The starting design is a nanobody modelled against a helix-turn-helix transcriptional regulator from Bacteroides, with its CDR2 and CDR3 loops resting on a largely helical surface.

Target: MDWNFISTVKRHVENNIDNQSFNVETLCSLMGMSRTSFYNKLKSLTDQAPADYIRLIRLEYAIRLLKEGEHNITEISEMTGFNDARYFRQVFKKHFNVSPSQYGKKIREHR

Starting nanobody: EVQLVESGGGVVQPGGSLRLSCVASRISISDNIMAWYRQTPGNQRDWLATIFGDDLTIYADSVKGRFTVSRDNAKNTVYLQMNSLRPEDTALYYCRDVFFNYWGQGTLVTVSS

Backbone model:
Amino acid sequence: MDWNFISTVKRHVENNIDNQSFNVETLCSLMGMSRTSFYNKLKSLTDQAPADYIRLIRLEYAIRLLKEGEHNITEISEMTGFNDARYFRQVFKKHFNVSPSQYGKKIREHR
Amino acid sequence: EVQLVESGGGVVQPGGSLRLSCVASRISISDNIMAWYRQTPGNQRDWLATIFGDDLTIYADSVKGRFTVSRDNAKNTVYLQMNSLRPEDTALYYCRDVFFNYWGQGTLVTVSS
């Protein structure tokens, strides 16, 4: 298991979480890898393309912010590097099958 | 290598119950986002339920109130309790680790009289 690889990828993305210009090329540079090597390794470990994986990490971070309950959806989308809240809602629902507001409501009801 | 193995499928009459298990190996599912899906021949996999790291659960409308997802971290296992089963619940059932995008091989559930 390549825990160090995945944890390093997550660390780089999270250190740049609100930077909308952060992309696969930046990540590859930080990892010290060619795009081909990075793509192949990430695909073998997660079955996902690098751009999709960056978005997933951003969405996972957004879940933590939603649990804290201190920010609205628009603020969270900006804090996690998405261009606008509409796109954020679409991508969040695509990956987690629930909208960010539905998730936030459920968290408050569960507590 | 990472594996998710579903089990507990079988043949059951309408109105019956089954409990599916998804045992993970070479990966801890503690605090992971895990999900259940099902698939009928010729169709895409349908999302059924998600369990988040804090054990919050969300369900598709089609199974809400009938299905319950839970987790046992000590056994590295996710469960799907299925009650009030209907013939249209007949499908191959999969578990998934959402972040790592690992899928099991599936367990078959047949609901017929």
């Amino acid at each position: 298991m390549d825990w160090n690889f995945i944890s390093t990828v997550k660390r780089h993305v999270e250190n740049n979480i609100d930077n909308q210009s952060f992309n696969v090329e930046t990540l590859c540079s930080l990892m010290g890898m060619s795009r081909t090597s990075f793509y192949n390794k990430l695909k073998s470990l997660t079955d996902q393309a690098p751009a999709d994986y960056i978005r997933l990490i951003r969405l996972e971070y957004a879940i933590r912010l939603l649990k804290e309950g201190e920010h609205n959806i628009t603020e969270i989308s900006e804090m996690t590097g998405f261009n606008d809240a509409r796109y954020f809602r679409q991508v969040f629902k695509k990956h987690f099958n629930v909208s960010p507001s539905q998730y936030g409501k459920k968290i408050r009801e569960h507590r | 290598e990472v594996q998710l193995v579903e089990s507990g499928g079988g043949v059951v009459q309408p109105g019956g119950s089954l409990r599916l298990s998804c045992v993970a190996s070479r990966i801890s599912i503690s605090d992971n986002i895990m999900a259940w899906y099902r698939q009928t021949p010729g169709n895409q996999r349908d999302w059924l339920a998600t369990i988040f790291g804090d054990d919050l659960t969300i369900y598709a409308d089609s199974v809400k109130g009938r299905f319950t997802v839970s987790r046992d971290n000590a056994k590295n296992t996710v469960y799907l309790q299925m009650n009030s089963l209907r013939p249209e619940d007949t499908a191959l059932y999969y578990c998934r680790d959402v972040f790592f995008n690992y899928w099991g091989q599936g367990t078959l559930v047949t609901v017929s009289s």

Residues are numbered sequentially along each chain, not by an antibody scheme. In CDR2, Phe52, Leu56 and Ile58 cover a patch around target Phe96, Tyr103 and Lys106. In CDR3, Phe99 reaches a second patch around target Leu56 and Ile57. All structures and binding effects described here are computed, and would need to be confirmed by experiment. Each step changes the baseline, the best design so far.

The first step is Arg26Asn in CDR1, where the arginine only grazes target Met1. Predicted binding is essentially unchanged, and the baseline stays. The asparagine brushes target Trp3 instead, suggesting a peripheral position.

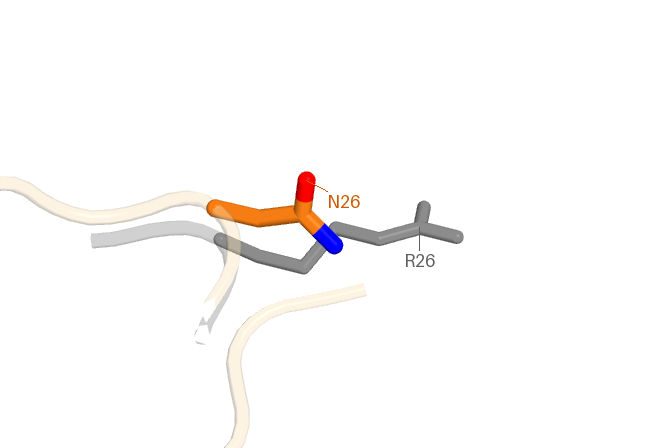
Arg26Asn is shown with the old side chain gray and the new one orange; target residues, blue in other close-ups, are too distant to appear. Each close-up shows one of several predicted models, with close polar atoms joined by dashes; the text follows the consensus of the predictions, so the two can differ.

Phe99Asp replaces a ring that lies against target Lys10, Tyr53, Leu56, Ile57 and Glu60, at a position whose backbone hydrogen-bonds to target Gln48. The variant underperforms in silico and cannot be placed reliably. A short carboxylate probably covers this nonpolar patch poorly, and target Glu60 may repel it.

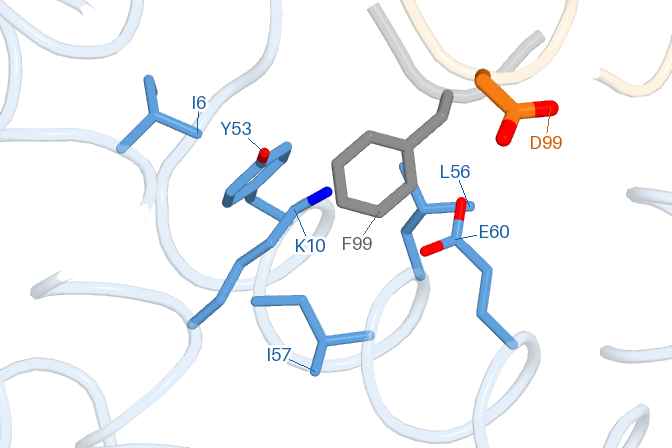
Phe99Asp is shown among target Lys10, Tyr53, Leu56, Ile57 and Glu60.

Phe52Leu + Phe100Tyr alters both loops. Binder Phe52 rests on target Ile63, Phe96 and Tyr103, while Phe100 skims target Ile6, Thr46 and Gln48. Predicted binding is weaker. No dependable arrangement emerges, and the effects of the two changes cannot be separated.

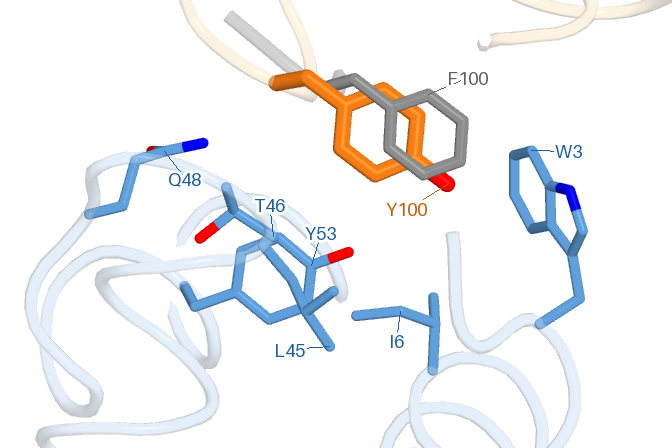
Phe100Tyr appears with target Trp3, Ile6, Thr46 and Gln48.

Phe52Thr puts a small polar residue in place of the ring on target Ile63, Phe96 and Tyr103. It is far inferior by the score. Its contacts are uncertain, but threonine is probably too small to span this hydrophobic cluster.

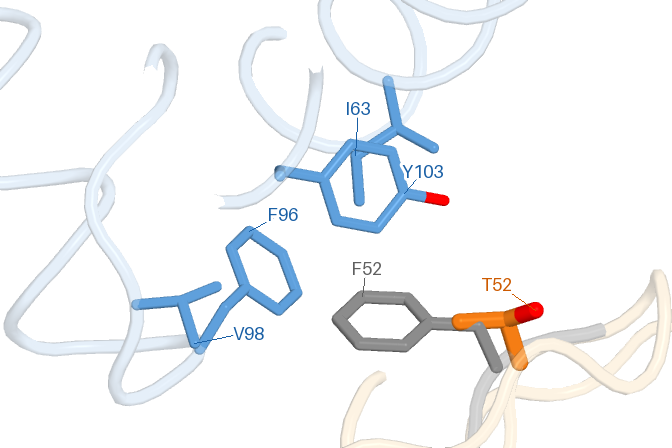
Phe52Thr faces target Ile63, Phe96, Val98 and Tyr103.

Thr50Ile + Phe99Tyr changes a threonine in faint contact with target Phe96 and adds a hydroxyl to the ring on target Leu56 and Ile57. The pair is predicted to weaken binding greatly. With no trustworthy model of the complex and neither change tested alone, the cause remains open.

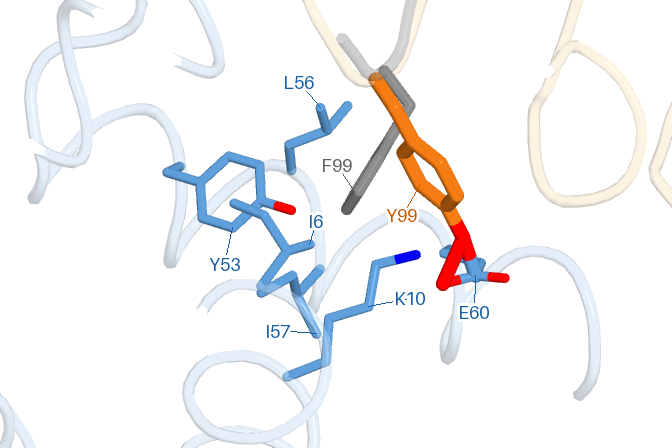
Phe99Tyr is drawn with target Tyr53, Leu56, Ile57 and Glu60.

Asn101Asp converts a CDR3 amide lying against target Gln48 into an acid. This design is predicted to bind more weakly, and its placement is unclear. Since the shape hardly changes, charge is a plausible cause, with target Asp47 nearby.

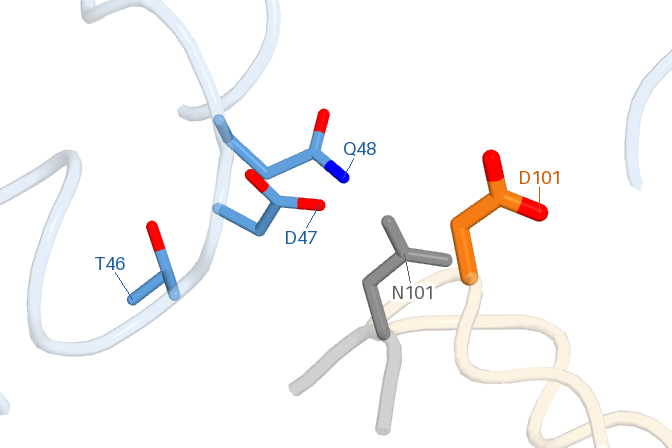
Asn101Asp lies beside target Thr46, Asp47 and Gln48.

Phe52Tyr adds a hydroxyl to the ring that meets target Ile63, Phe96 and Tyr103. The result is inferior by the score. No reliable contacts can be assigned, though the cluster may lack room or a hydrogen-bond partner for the polar tip.

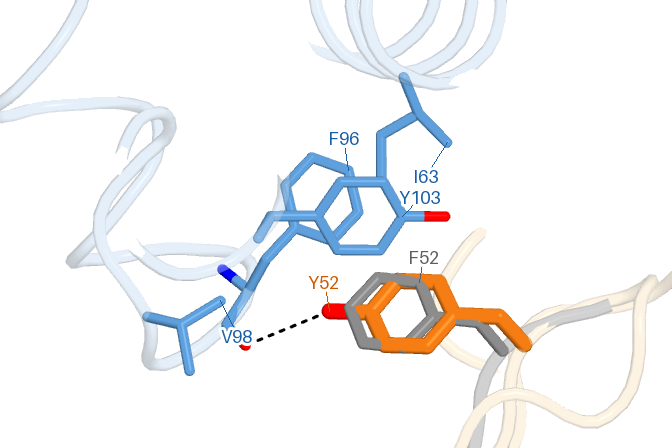
Phe52Tyr is shown against target Ile63, Phe96, Val98 and Tyr103.

Phe52Tyr + Leu56Ala repeats that change and also shortens a binder leucine that touches target Tyr103, Lys106, Ile107 and His110. Predicted binding is much weaker than the baseline's, with no settled orientation. The drop exceeds that for Phe52Tyr alone, suggesting that the leucine's nonpolar bulk contributes.

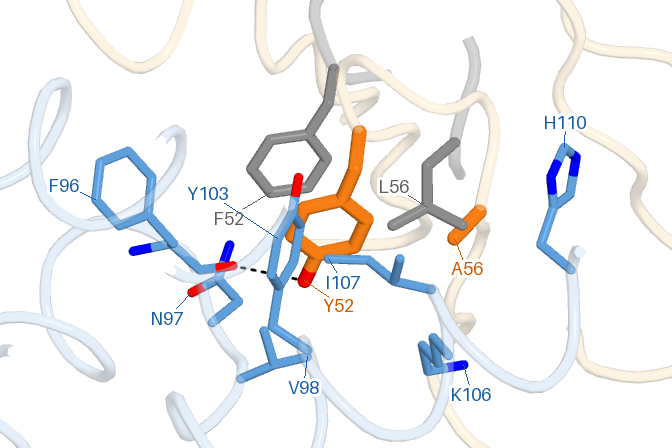
Phe52Tyr + Leu56Ala appears with target Phe96, Tyr103, Lys106, Ile107 and His110.

Leu56Trp + Val98Tyr enlarges the same leucine and binder Val98, which touches target Phe96. The design performs about equally in silico and is not kept. The tryptophan meets target Val98, Tyr103 and Lys106, and the tyrosine meets target His95 and Phe96. Gains may be offset by losses, including the salt bridge from binder Asp54 to target Lys67.

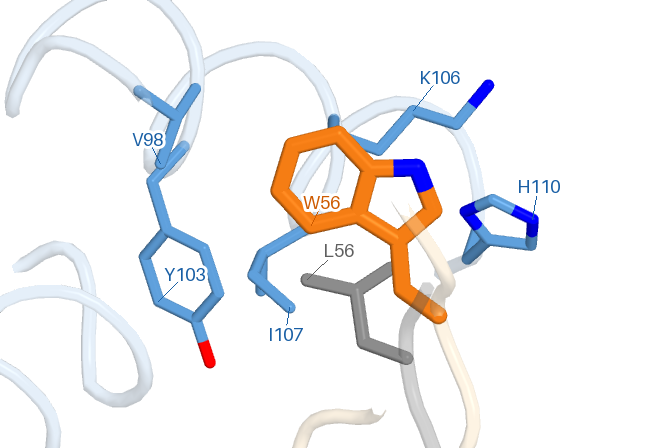
Leu56Trp is drawn with target Val98, Tyr103, Lys106, Ile107 and His110.

Val98Met gives the binder a longer, flexible side chain where valine touches target Phe96. It is predicted to bind more tightly and becomes the baseline. The methionine lies against target His95 and makes a backbone hydrogen bond to it, which may explain the gain. Elsewhere, binder Asp54 trades its salt bridge for contacts with target Ile107 and His110. Binder Phe99 gains target Phe96 but loses target Tyr53 and the bond to Gln48.

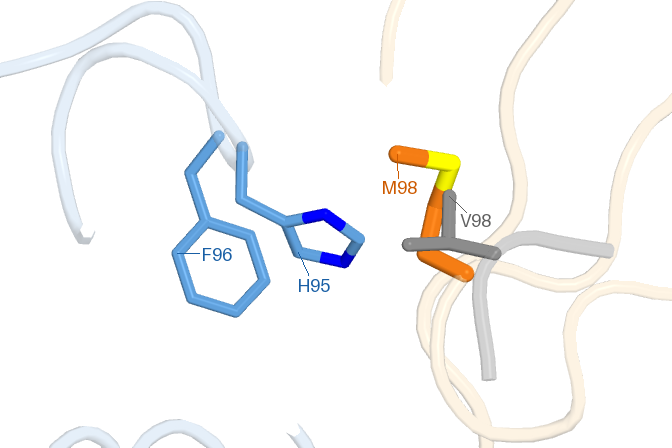
Val98Met sits beside target His95 and Phe96.

Met98Tyr exchanges that methionine on target His95 for an aromatic residue. It underperforms the new baseline in silico. The tyrosine touches target His95 and Phe96 and hydrogen-bonds to the target's His95 backbone and Asn97, so its own contacts do not explain the decline. Losses elsewhere, including binder Phe99 against target Phe96, may matter more.

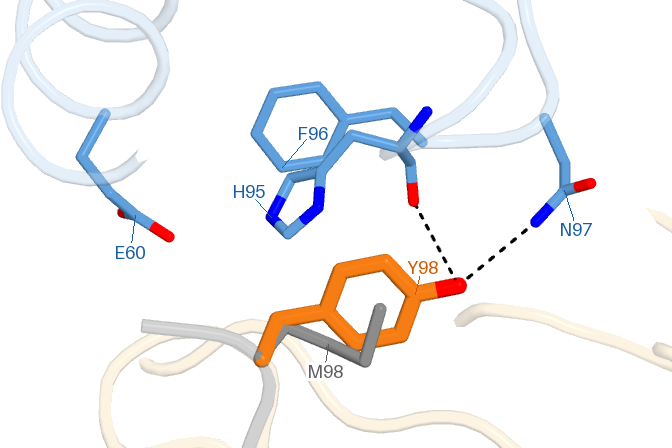
Met98Tyr is shown with target Glu60, His95, Phe96 and Asn97.

Asp54Leu replaces the CDR2 aspartate, which now touches target Ile107 and makes a backbone hydrogen bond to target His110. The change is predicted to weaken binding sharply, leaving the complex poorly defined. Aspartate often stabilizes tight turns, a role leucine may be unable to fill.

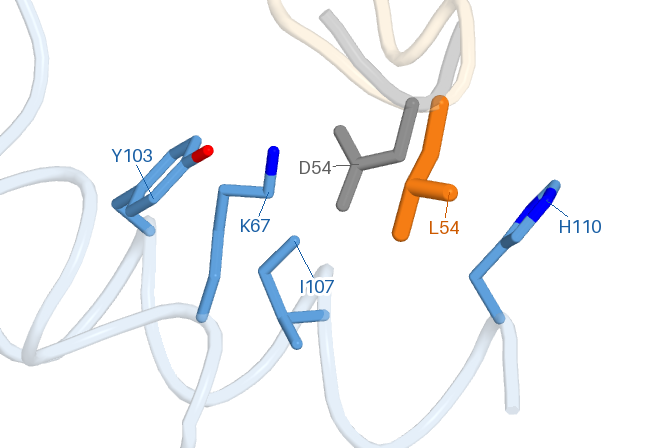
Asp54Leu appears near target Lys67, Tyr103, Ile107 and His110.

Asp54Met places an unbranched side chain at the same spot beside target Ile107 and His110. It is far inferior by the score. Its contacts are likewise unresolved, but the two results suggest that this position needs something short or polar.

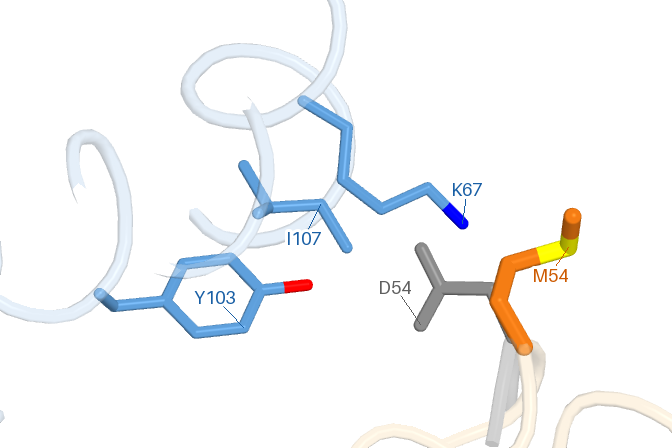
Asp54Met, laid onto the earlier design's pose, is shown with target Lys67, Tyr103 and Ile107.

Ile58Phe introduces a ring where the binder touches target Val98 and Lys106. The variant outperforms the baseline in silico and is carried forward. Phenylalanine keeps both contacts and adds target Gln102 and Tyr103, so broader coverage is the likely benefit. Hydrogen bonds also appear from binder Tyr37, Asp54 and the Thr57 backbone to target Asn97, Tyr103 and Lys106, respectively. Binder Asp54 leaves target Ile107 and His110, and binder Leu56 leaves target Tyr103.

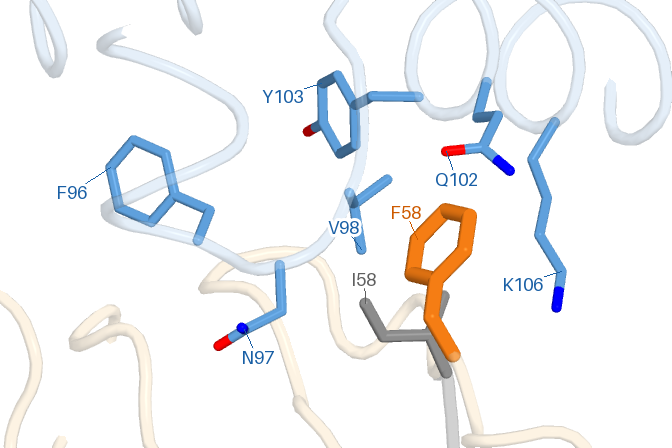
Ile58Phe is drawn with target Val98, Gln102, Tyr103 and Lys106.

Asp31Gly + Phe99Met changes a CDR1 residue with no lasting target contact and the CDR3 ring on the patch around target Leu56, Ile57 and Glu60. Predicted binding is stronger, and both changes join the baseline. Methionine touches those same three residues, while binder Phe100 leaves target Trp3. A flexible side chain may fit the patch better, or glycine may relax CDR1; neither change is isolated.

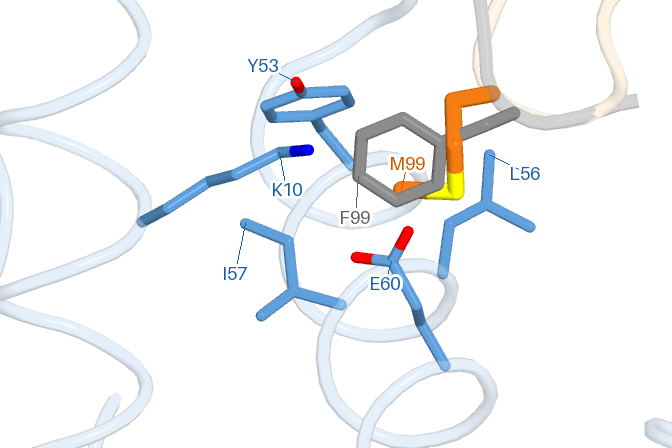
Phe99Met lies among target Lys10, Tyr53, Leu56, Ile57 and Glu60.

Met99Pro substitutes a cyclic residue for the methionine on target Leu56, Ile57 and Glu60. The design is predicted to bind far more weakly. Proline makes a backbone hydrogen bond with target Gln48 but gives up the patch. Binder Met98 also loses target His95, and binder Asn101 its backbone bond to target Thr46, suggesting that the loop is distorted.

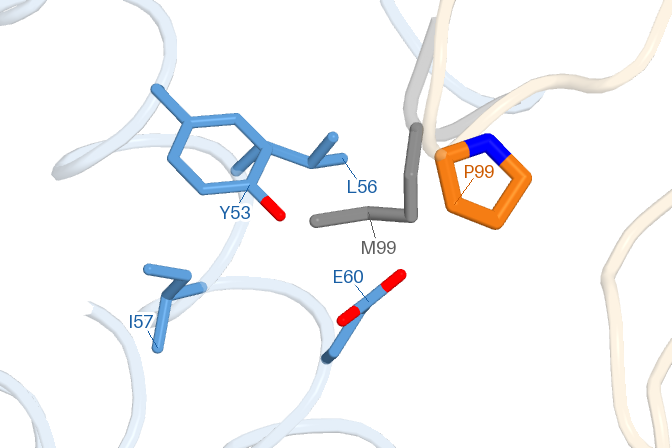
Met99Pro is shown with target Tyr53, Leu56, Ile57 and Glu60.

Thr50Ala + Phe52Ile replaces a threonine now hydrogen-bonded to the backbone of target Phe96, along with the ring on target Ile63, Phe96, Val98 and Tyr103. The pair underperforms by a wide margin in silico. The binder cannot be positioned with confidence, and losing the hydroxyl, the ring or both could be responsible.

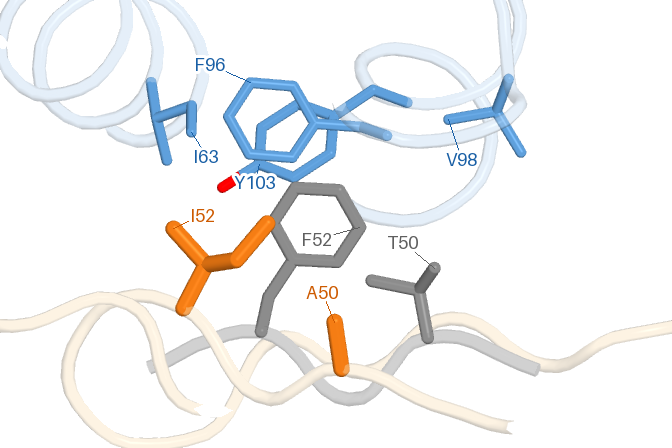
Thr50Ala + Phe52Ile appears with target Ile63, Phe96, Val98 and Tyr103.

The best design overall carries Asp31Gly + Ile58Phe + Val98Met + Phe99Met. It is far superior to the start by the score, and its interface is modelled with confidence.

Final nanobody: EVQLVESGGGVVQPGGSLRLSCVASRISISGNIMAWYRQTPGNQRDWLATIFGDDLTFYADSVKGRFTVSRDNAKNTVYLQMNSLRPEDTALYYCRDMMFNYWGQGTLVTVSS

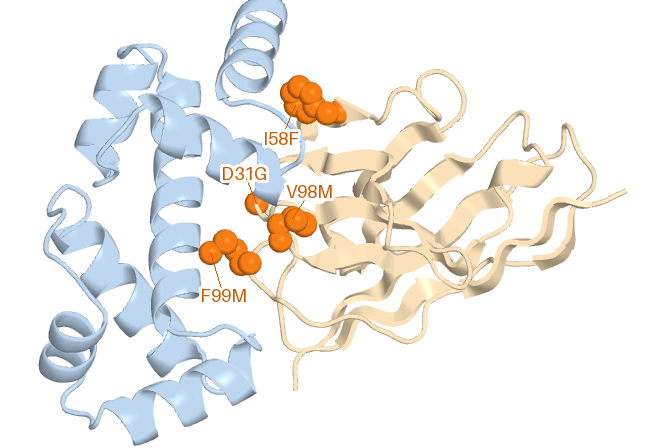
The final complex shows the target in pale blue and the binder in pale orange, with side chains that differ from the start as orange spheres.

Against this target, the predictions favor a binder that covers two largely nonpolar patches. On the patch formed by target Ile63, Phe96, Val98 and Tyr103, they favor phenylalanine at binder positions 52 and 58, with a bulky neighbor such as leucine at 56. On the patch around target Leu56 and Ile57, binder position 99 needs a hydrophobic side chain with reach, such as methionine, which was tested only alongside Gly31. At binder position 98, beside target His95, methionine is preferred to valine or tyrosine.

Polar residues complete the modelled interface, and the predictions favor keeping binder Asp54 and Asn101. The changes to avoid in the binder are threonine or tyrosine at 52, long nonpolar side chains at 54, an acid at 99 or 101, and proline at 99.